# Shaping a minibinder against Cmr5

Our target is Cmr5 from Pseudomonadota, a protein associated with type III-B CRISPR systems.

Here is its sequence: MSAGNPRSLDLRSHRVARAAYARVEARKADEQRKKYGALVHKLPGMILQNGLAQTTGFLLAKAQKEPHAYAVLEDLVDVLTRSGSSTIQGGATGLHQRVIAADLNETLLLTRRALEAAGWMKRYVQGVLRIDATGTAEGDDAA

And here is our starting minibinder, 89 residues long: SVKELNKFLFSTMGSMKYAEGAIKKNDVKKLKISLKTLKKILKKIEKFLKDSKGSNDEDIIEFRMMFETFREDIKMLIKVIKELLKENS

Predicted complex (target, then binder):
């Protein structure tokens, strides 16, 4: 009989995926989940094309009138924080402030972590919310 | 293709979760299964990362980021499994 091993592994990919799942799954009840989903689908591309500073600034400005933009930013911050990928205080505003203040090394690391987080959010928007890149929910065609 | 990469991503996650369970319970049979499976997955991930190096395709870049993290996690899982199997031998 083997002795039990209480070793608990806390894999970073698992932490990121779990945090992203929790946030995206909670959005099932969100009235604007289709707009949220469409924006999440674009998020990795926005970061790649425009950089993290411009992406967070654009979304923060958009969030003043559009709750789904704020939700995407808040979920991104939550995934980064809960996964231990970064420590960010001050929510959506705090992320933007940190990005614009970062030196090159921190910018590269934070951008890599944000892309990873956004990628997982995108996978779960497709797999859990069943919302495609156009914001159309799978199964809505009959309606 | 993106559809194949997505299936591989979630299949890999499932295999990593299976390995974590085997480690937590110190289940020798499941540890041996996981070791074989994870070594095979690691080779596939390394081939994908090599083949996709320098890609400007946004979807491919997304998958590269996730699989780079998987690569490091799988290496750690393999190391732990080998140590447990040695302790149980």

The site on Cmr5 brings together an N-terminal loop containing Leu9 and Leu11, the helix that follows it, a patch around Pro44 and Leu48, and a helical stretch from Arg112 to Tyr124. The binder faces it with helices 1 and 3.

Every structure and effect we discuss is computed rather than measured. At each step we swap one or two binder residues and compare the result with the best design so far, which we call the reference.

## 1. Thr69 to Phe

Following Thr69 to Phe, predicted affinity decreases sharply. On helix 3, the threonine hydrogen-bonds to the target's Arg12 and Glu116 and rests against Ser13. With phenylalanine, the binder cannot be placed reliably, perhaps because a large nonpolar ring suits this polar spot poorly. We keep the starting design.

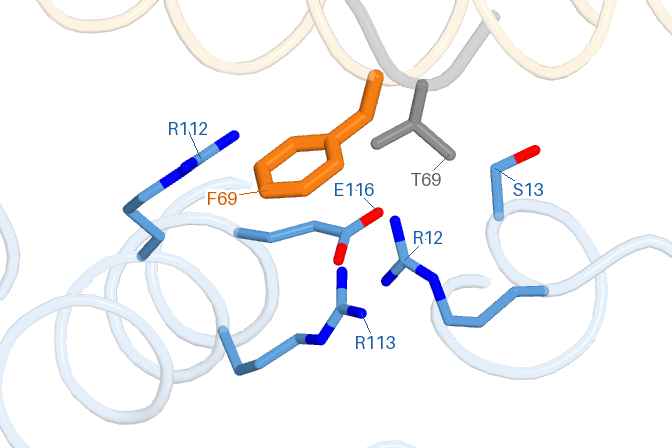
Thr69 to Phe near target Arg12, Ser13 and Glu116, with the old side chain gray, the new one orange and target residues blue. Only one of the repeated predictions is pictured each time, with dashes for its possible hydrogen bonds; some don't hold up in repeat predictions, and the text doesn't count them.

## 2. Asp59 to Glu and Met76 to Glu

The variant with Asp59 to Glu and Met76 to Glu, both on helix 3, is predicted to bind better. Asp59 forms a salt bridge with the target's Lys122, while the longer glutamate also reaches Arg123. Position 76 only grazes the target's loop either way. The extra bridge is a plausible cause, though we cannot separate the swaps. Both enter the reference.

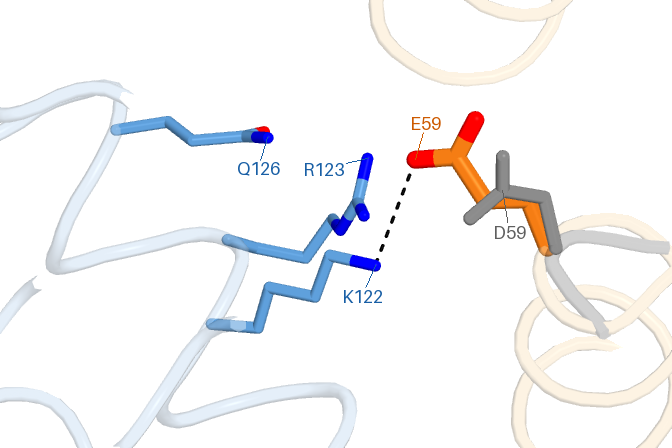
Asp59 to Glu beside target Lys122, Arg123 and Gln126.

## 3. Ile23 to Ser and Lys24 to Ile

Bearing Ile23 to Ser and Lys24 to Ile, the binder is expected to engage Cmr5 far less tightly than the reference. On helix 1, Ile23 lies against the target's Arg7, which serine hardly reaches. Neither residue at 24 makes a lasting contact. Lost packing may contribute, but either swap could be responsible, and we drop both.

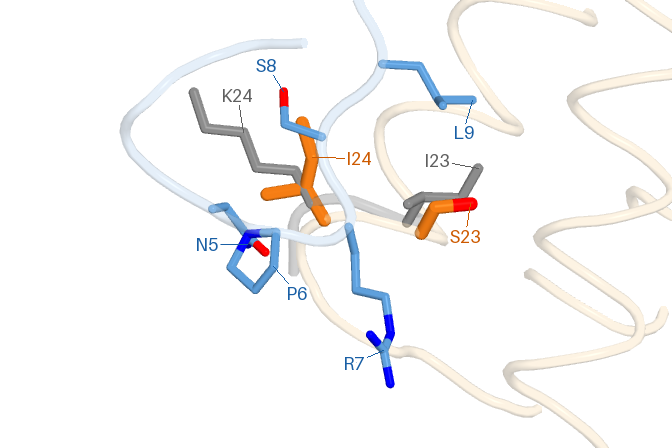
Ile23 to Ser and Lys24 to Ile along the target's loop from Asn5 to Leu9.

## 4. Thr69 to Arg and Val80 to Met

For Thr69 to Arg with Val80 to Met, the model expects binding to fall. Arginine gives up threonine's hydrogen bonds and brings a positive charge close to the target's Arg12. Farther along helix 3, Met80 keeps valine's contact with target Leu9 and adds Pro6. Repulsion and lost bonds may outweigh that added packing. The reference stands.

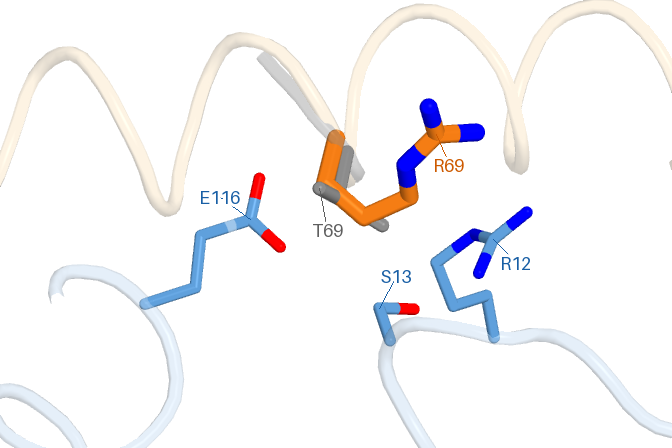
Thr69 to Arg among target Arg12, Ser13 and Glu116.

## 5. Glu68 to Ser and Thr69 to Glu

With Glu68 to Ser and Thr69 to Glu applied, predicted binding is roughly maintained. Ser68 loses a salt bridge to the target's Arg112. Glu69 gains bridges to target Arg12 and Arg113, but sits near the like-charged Glu116. The gains and losses may cancel, and neither swap is kept.

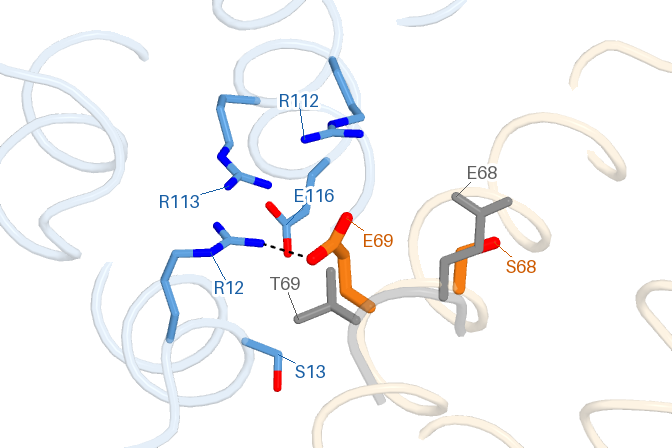
Glu68 to Ser and Thr69 to Glu with target Arg12, Arg112, Arg113 and Glu116.

## 6. Lys24 to Asn

After Lys24 to Asn, computed affinity stays about level with the reference. Neither polar side chain settles against the target, which probably explains the indifference. We retain lysine.

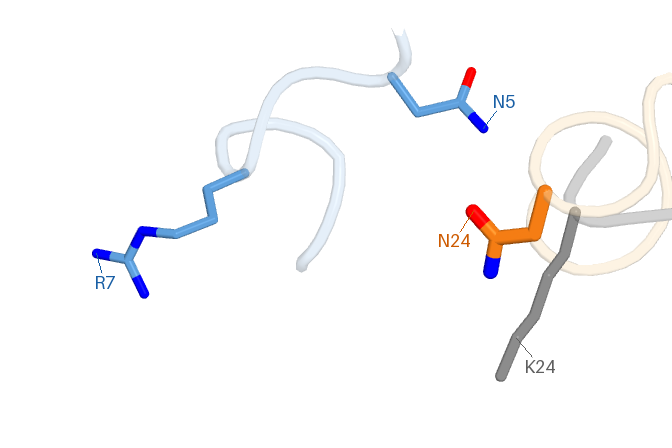
Lys24 to Asn, shown with target Asn5 and Arg7.

## 7. Glu20 to Ser and Glu58 to Val

For the variant with Glu20 to Ser and Glu58 to Val, the modelled interface binds better. On helix 1, Ser20 gives up a hydrogen bond to the target's His14. On helix 3, Val58 keeps glutamate's contacts with target Gly45 and Leu48 and adds Pro44. This nonpolar patch plausibly prefers valine to a charge, although neither swap is tested alone. The pair gives us our new reference.

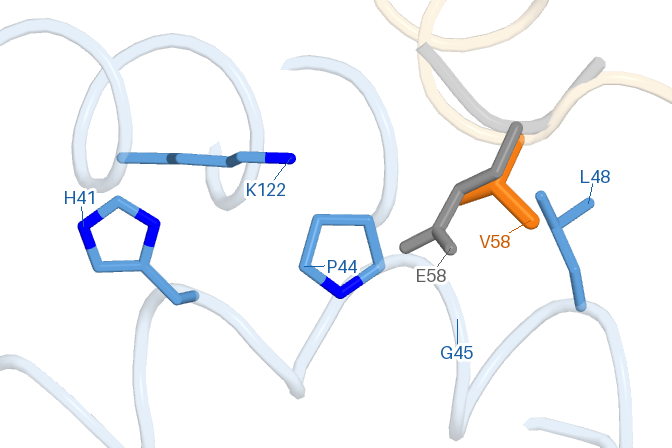
Glu58 to Val at target Pro44, Gly45 and Leu48.

## 8. Ile23 to Gln

The binder bearing Ile23 to Gln is predicted to hold Cmr5 about as tightly as the reference does. Glutamine trades packing against the target's Arg7 for hydrogen bonds to the backbone of Arg7 and Leu9, plus contact with Ser8. These seem to be comparable ways of holding the loop. Isoleucine stays.

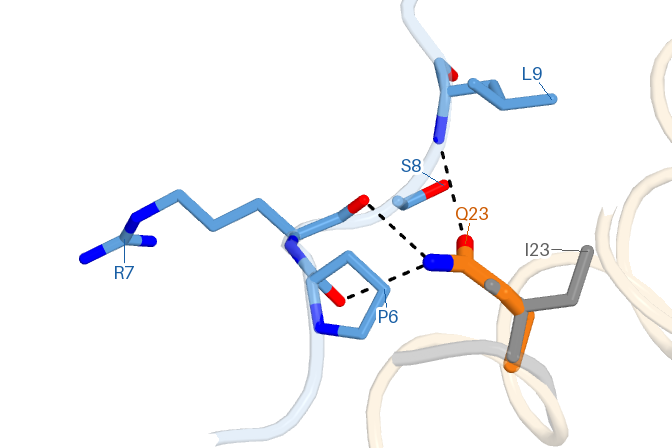
Ile23 to Gln beside target Arg7, Ser8 and Leu9.

## 9. Asn6 to Asp and Lys17 to Phe

For Asn6 to Asp with Lys17 to Phe, both on helix 1, binding is expected to fall steeply. Asp6 turns a hydrogen bond with the target's Arg123 into a salt bridge and also bonds to Gln126. Phe17 keeps lysine's contact with target His14 and adds Ala17.

But look elsewhere: the binder's Phe10, Met13 and Val58 lose their respective contacts with target Tyr124, Ala17 and Pro44. The pair may shift how the whole binder sits, and we take neither forward.

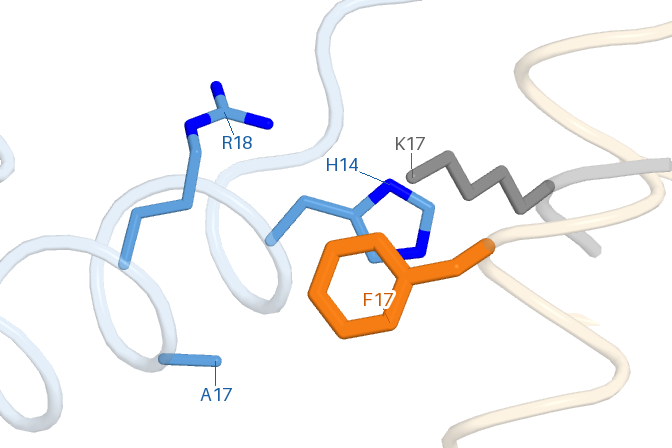
Lys17 to Phe near target His14, Ala17 and Arg18.

## 10. Leu77 to Arg

With Leu77 to Arg applied, modelled binding is greatly reduced. This helix 3 leucine rests on the target's Leu11. Arginine still touches it, adds Leu9 and hydrogen-bonds to the backbone of Ser8. Why would more contact hurt? Placing a charge against two leucines probably costs more than the bond returns. We keep Leu77.

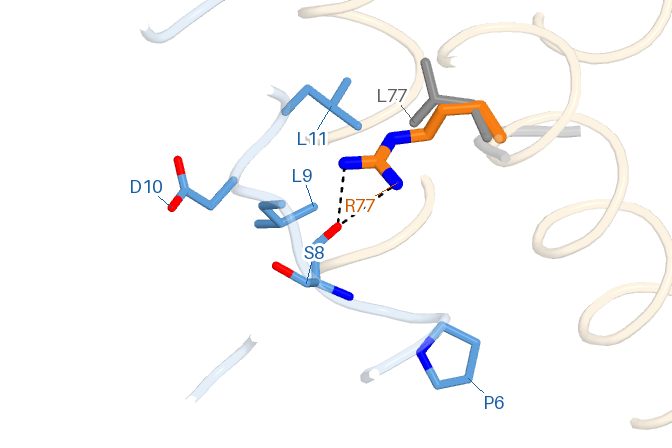
Leu77 to Arg against target Ser8, Leu9 and Leu11.

## 11. Phe10 to Met and Val58 to Arg

Following Phe10 to Met and Val58 to Arg, predicted affinity drops a long way. On helix 1, Phe10 spans the target's Trp120, Arg123 and Tyr124, whereas methionine retains only Arg123. Arg58 leaves target Pro44 and Leu48, touching Gly45 and Gln49. The binder's Thr69 also loses its hold on target Arg12. Both swaps give up nonpolar packing, so either could matter, and both are set aside.

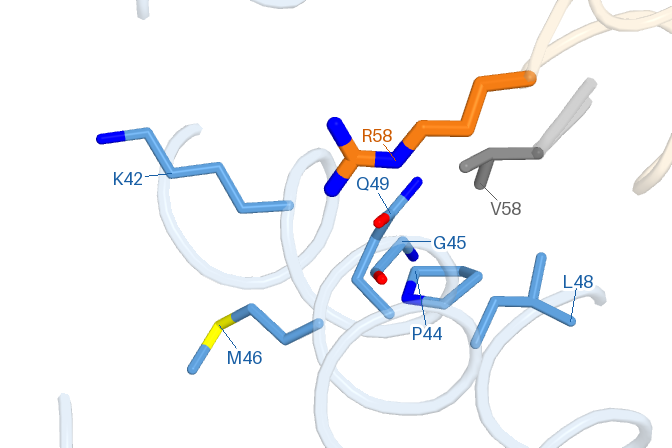
Val58 to Arg with target Pro44, Gly45, Leu48 and Gln49.

## 12. Glu68 to Ile

The Glu68 to Ile variant is computed to bind much like the reference. In this comparison, both side chains merely brush the target's Arg112, suggesting that position 68 bears little load. Glutamate remains.

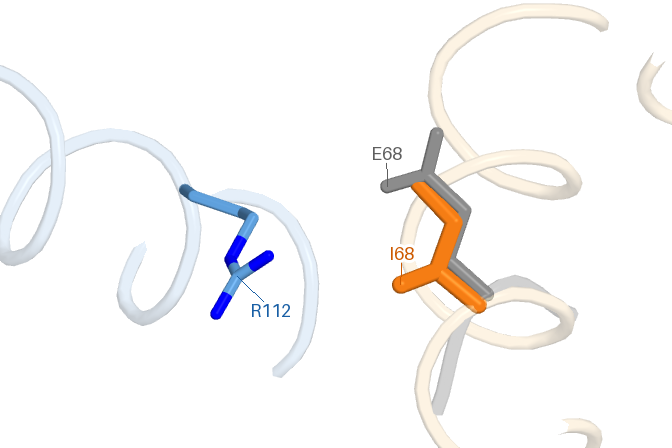
Glu68 to Ile next to target Arg112.

## 13. Lys24 to Leu

Carrying Lys24 to Leu, the binder is predicted to engage less tightly than the reference. Lysine has no stable partner on the target, and leucine only skims its Asn5, so the contacts do not explain the loss. The reference is unchanged.

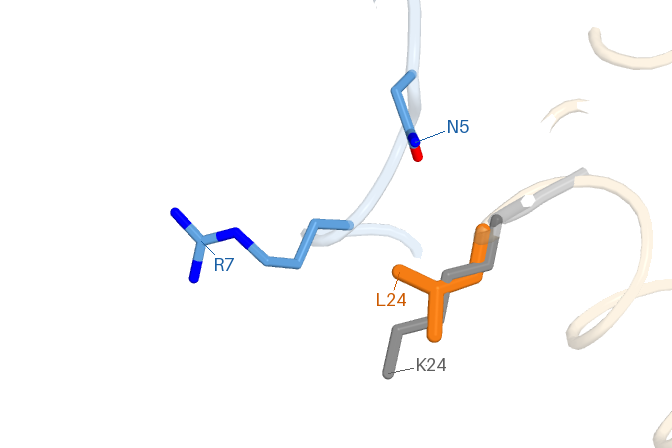
Lys24 to Leu, shown with target Asn5 and Arg7.

## 14. Lys17 to Arg and Leu77 to Phe

For Lys17 to Arg with Leu77 to Phe, the model expects a large fall in binding. Arg17 loses contact with the target's His14, while Phe77 spreads from target Leu11 onto Leu9 and His14. Meanwhile, binder Phe10 parts from target Trp120, and binder Met13 from target His14 and Ala17. Larger side chains may be dislodging helix 1, though we cannot say which. We keep neither.

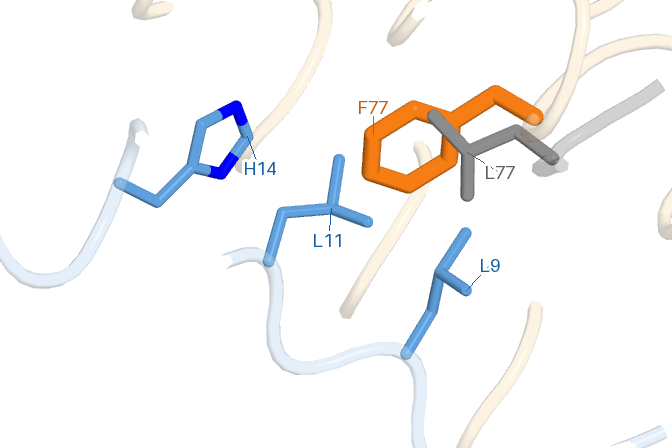
Leu77 to Phe among target Leu9, Leu11 and His14.

## 15. Phe70 to Ile

With Phe70 to Ile applied, predicted binding is enhanced. On helix 3, phenylalanine presses against the target's Ser13 and Trp120, which isoleucine scarcely touches. However, the binder's Asp73 gains a hydrogen bond to the backbone of target Arg12. Perhaps the smaller side chain lets its neighbors settle more favorably. This becomes the reference.

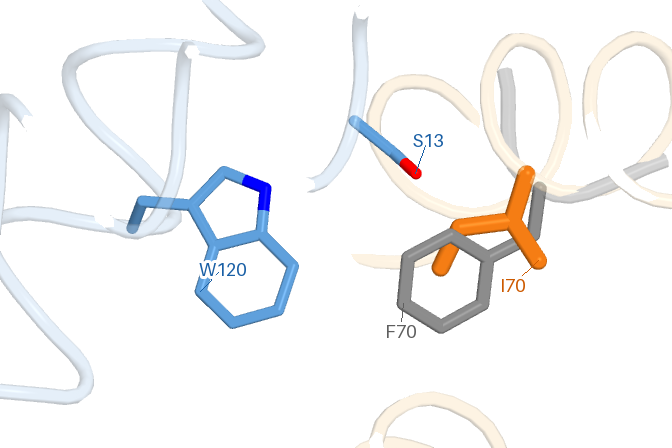
Phe70 to Ile near target Ser13 and Trp120.

## 16. Asn6 to Asp

Following Asn6 to Asp alone, computed affinity is essentially maintained. A salt bridge replaces the hydrogen bond to the target's Arg123, while the binder's Leu9 loses contact with that arginine. This points to Lys17 to Phe as the likelier problem in step 9, although the reference has since changed. Asparagine stays.

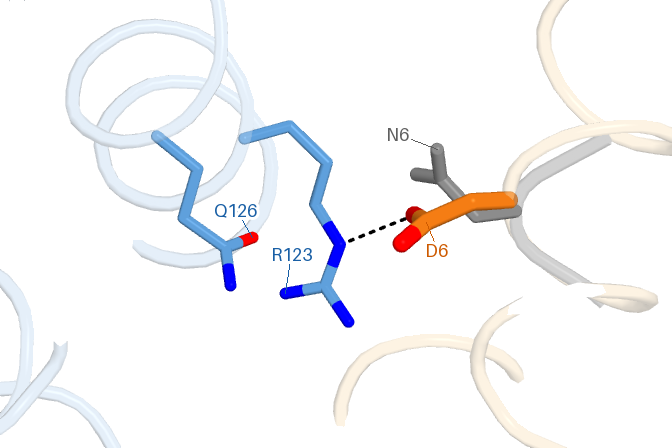
Asn6 to Asp beside target Arg123 and Gln126.

## What Cmr5 wants from a binder

The best design overall comes from step 15 and is predicted to bind far better than the start. It carries Glu20 to Ser, Glu58 to Val, Asp59 to Glu, Phe70 to Ile and Met76 to Glu.

Here is its sequence: SVKELNKFLFSTMGSMKYASGAIKKNDVKKLKISLKTLKKILKKIEKFLKDSKGSNDVEIIEFRMMFETIREDIKELIKVIKELLKENS

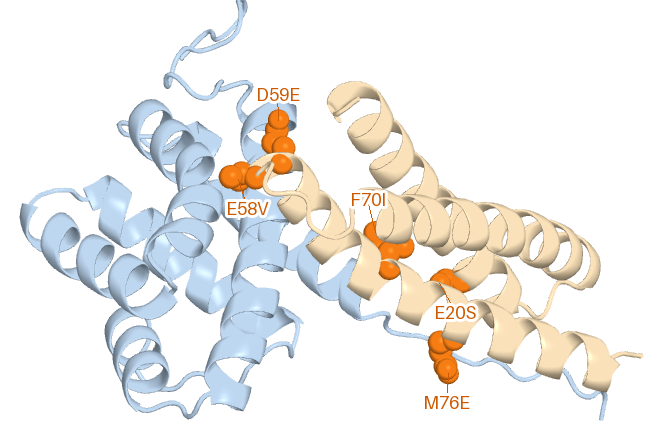
The whole final complex, with the target pale blue, the binder pale orange and side chains that differ from the start as orange spheres.

The predictions favor nonpolar packing in three areas. Binder Leu9, Phe10, Met13 and Met66 gather around target Trp120; binder Val58 and Ile61 cover the patch at target Leu48; and binder Leu77 and Val80 meet the leucines of the target's loop.

They also favor well-placed polar groups. The binder's Glu59 and Glu62 pair with target Lys122 and Arg123, its small Thr69 bonds to target Arg12 and Glu116, and its Asp73 holds the target's backbone at Arg12 and Ser13. Several of these positions are never varied, so their roles rest on modelled contacts alone.

On the binder, the predictions prefer isoleucine to phenylalanine at 70 and argue against phenylalanine at 69, arginine at 77 and leucine at 24. Less directly, paired swaps caution against extra bulk at 17 or 77, arginine at 58 or 69, serine at 23 and losing the ring at 10. Throughout, weigh any new contact against what the rest of the interface gives up for it.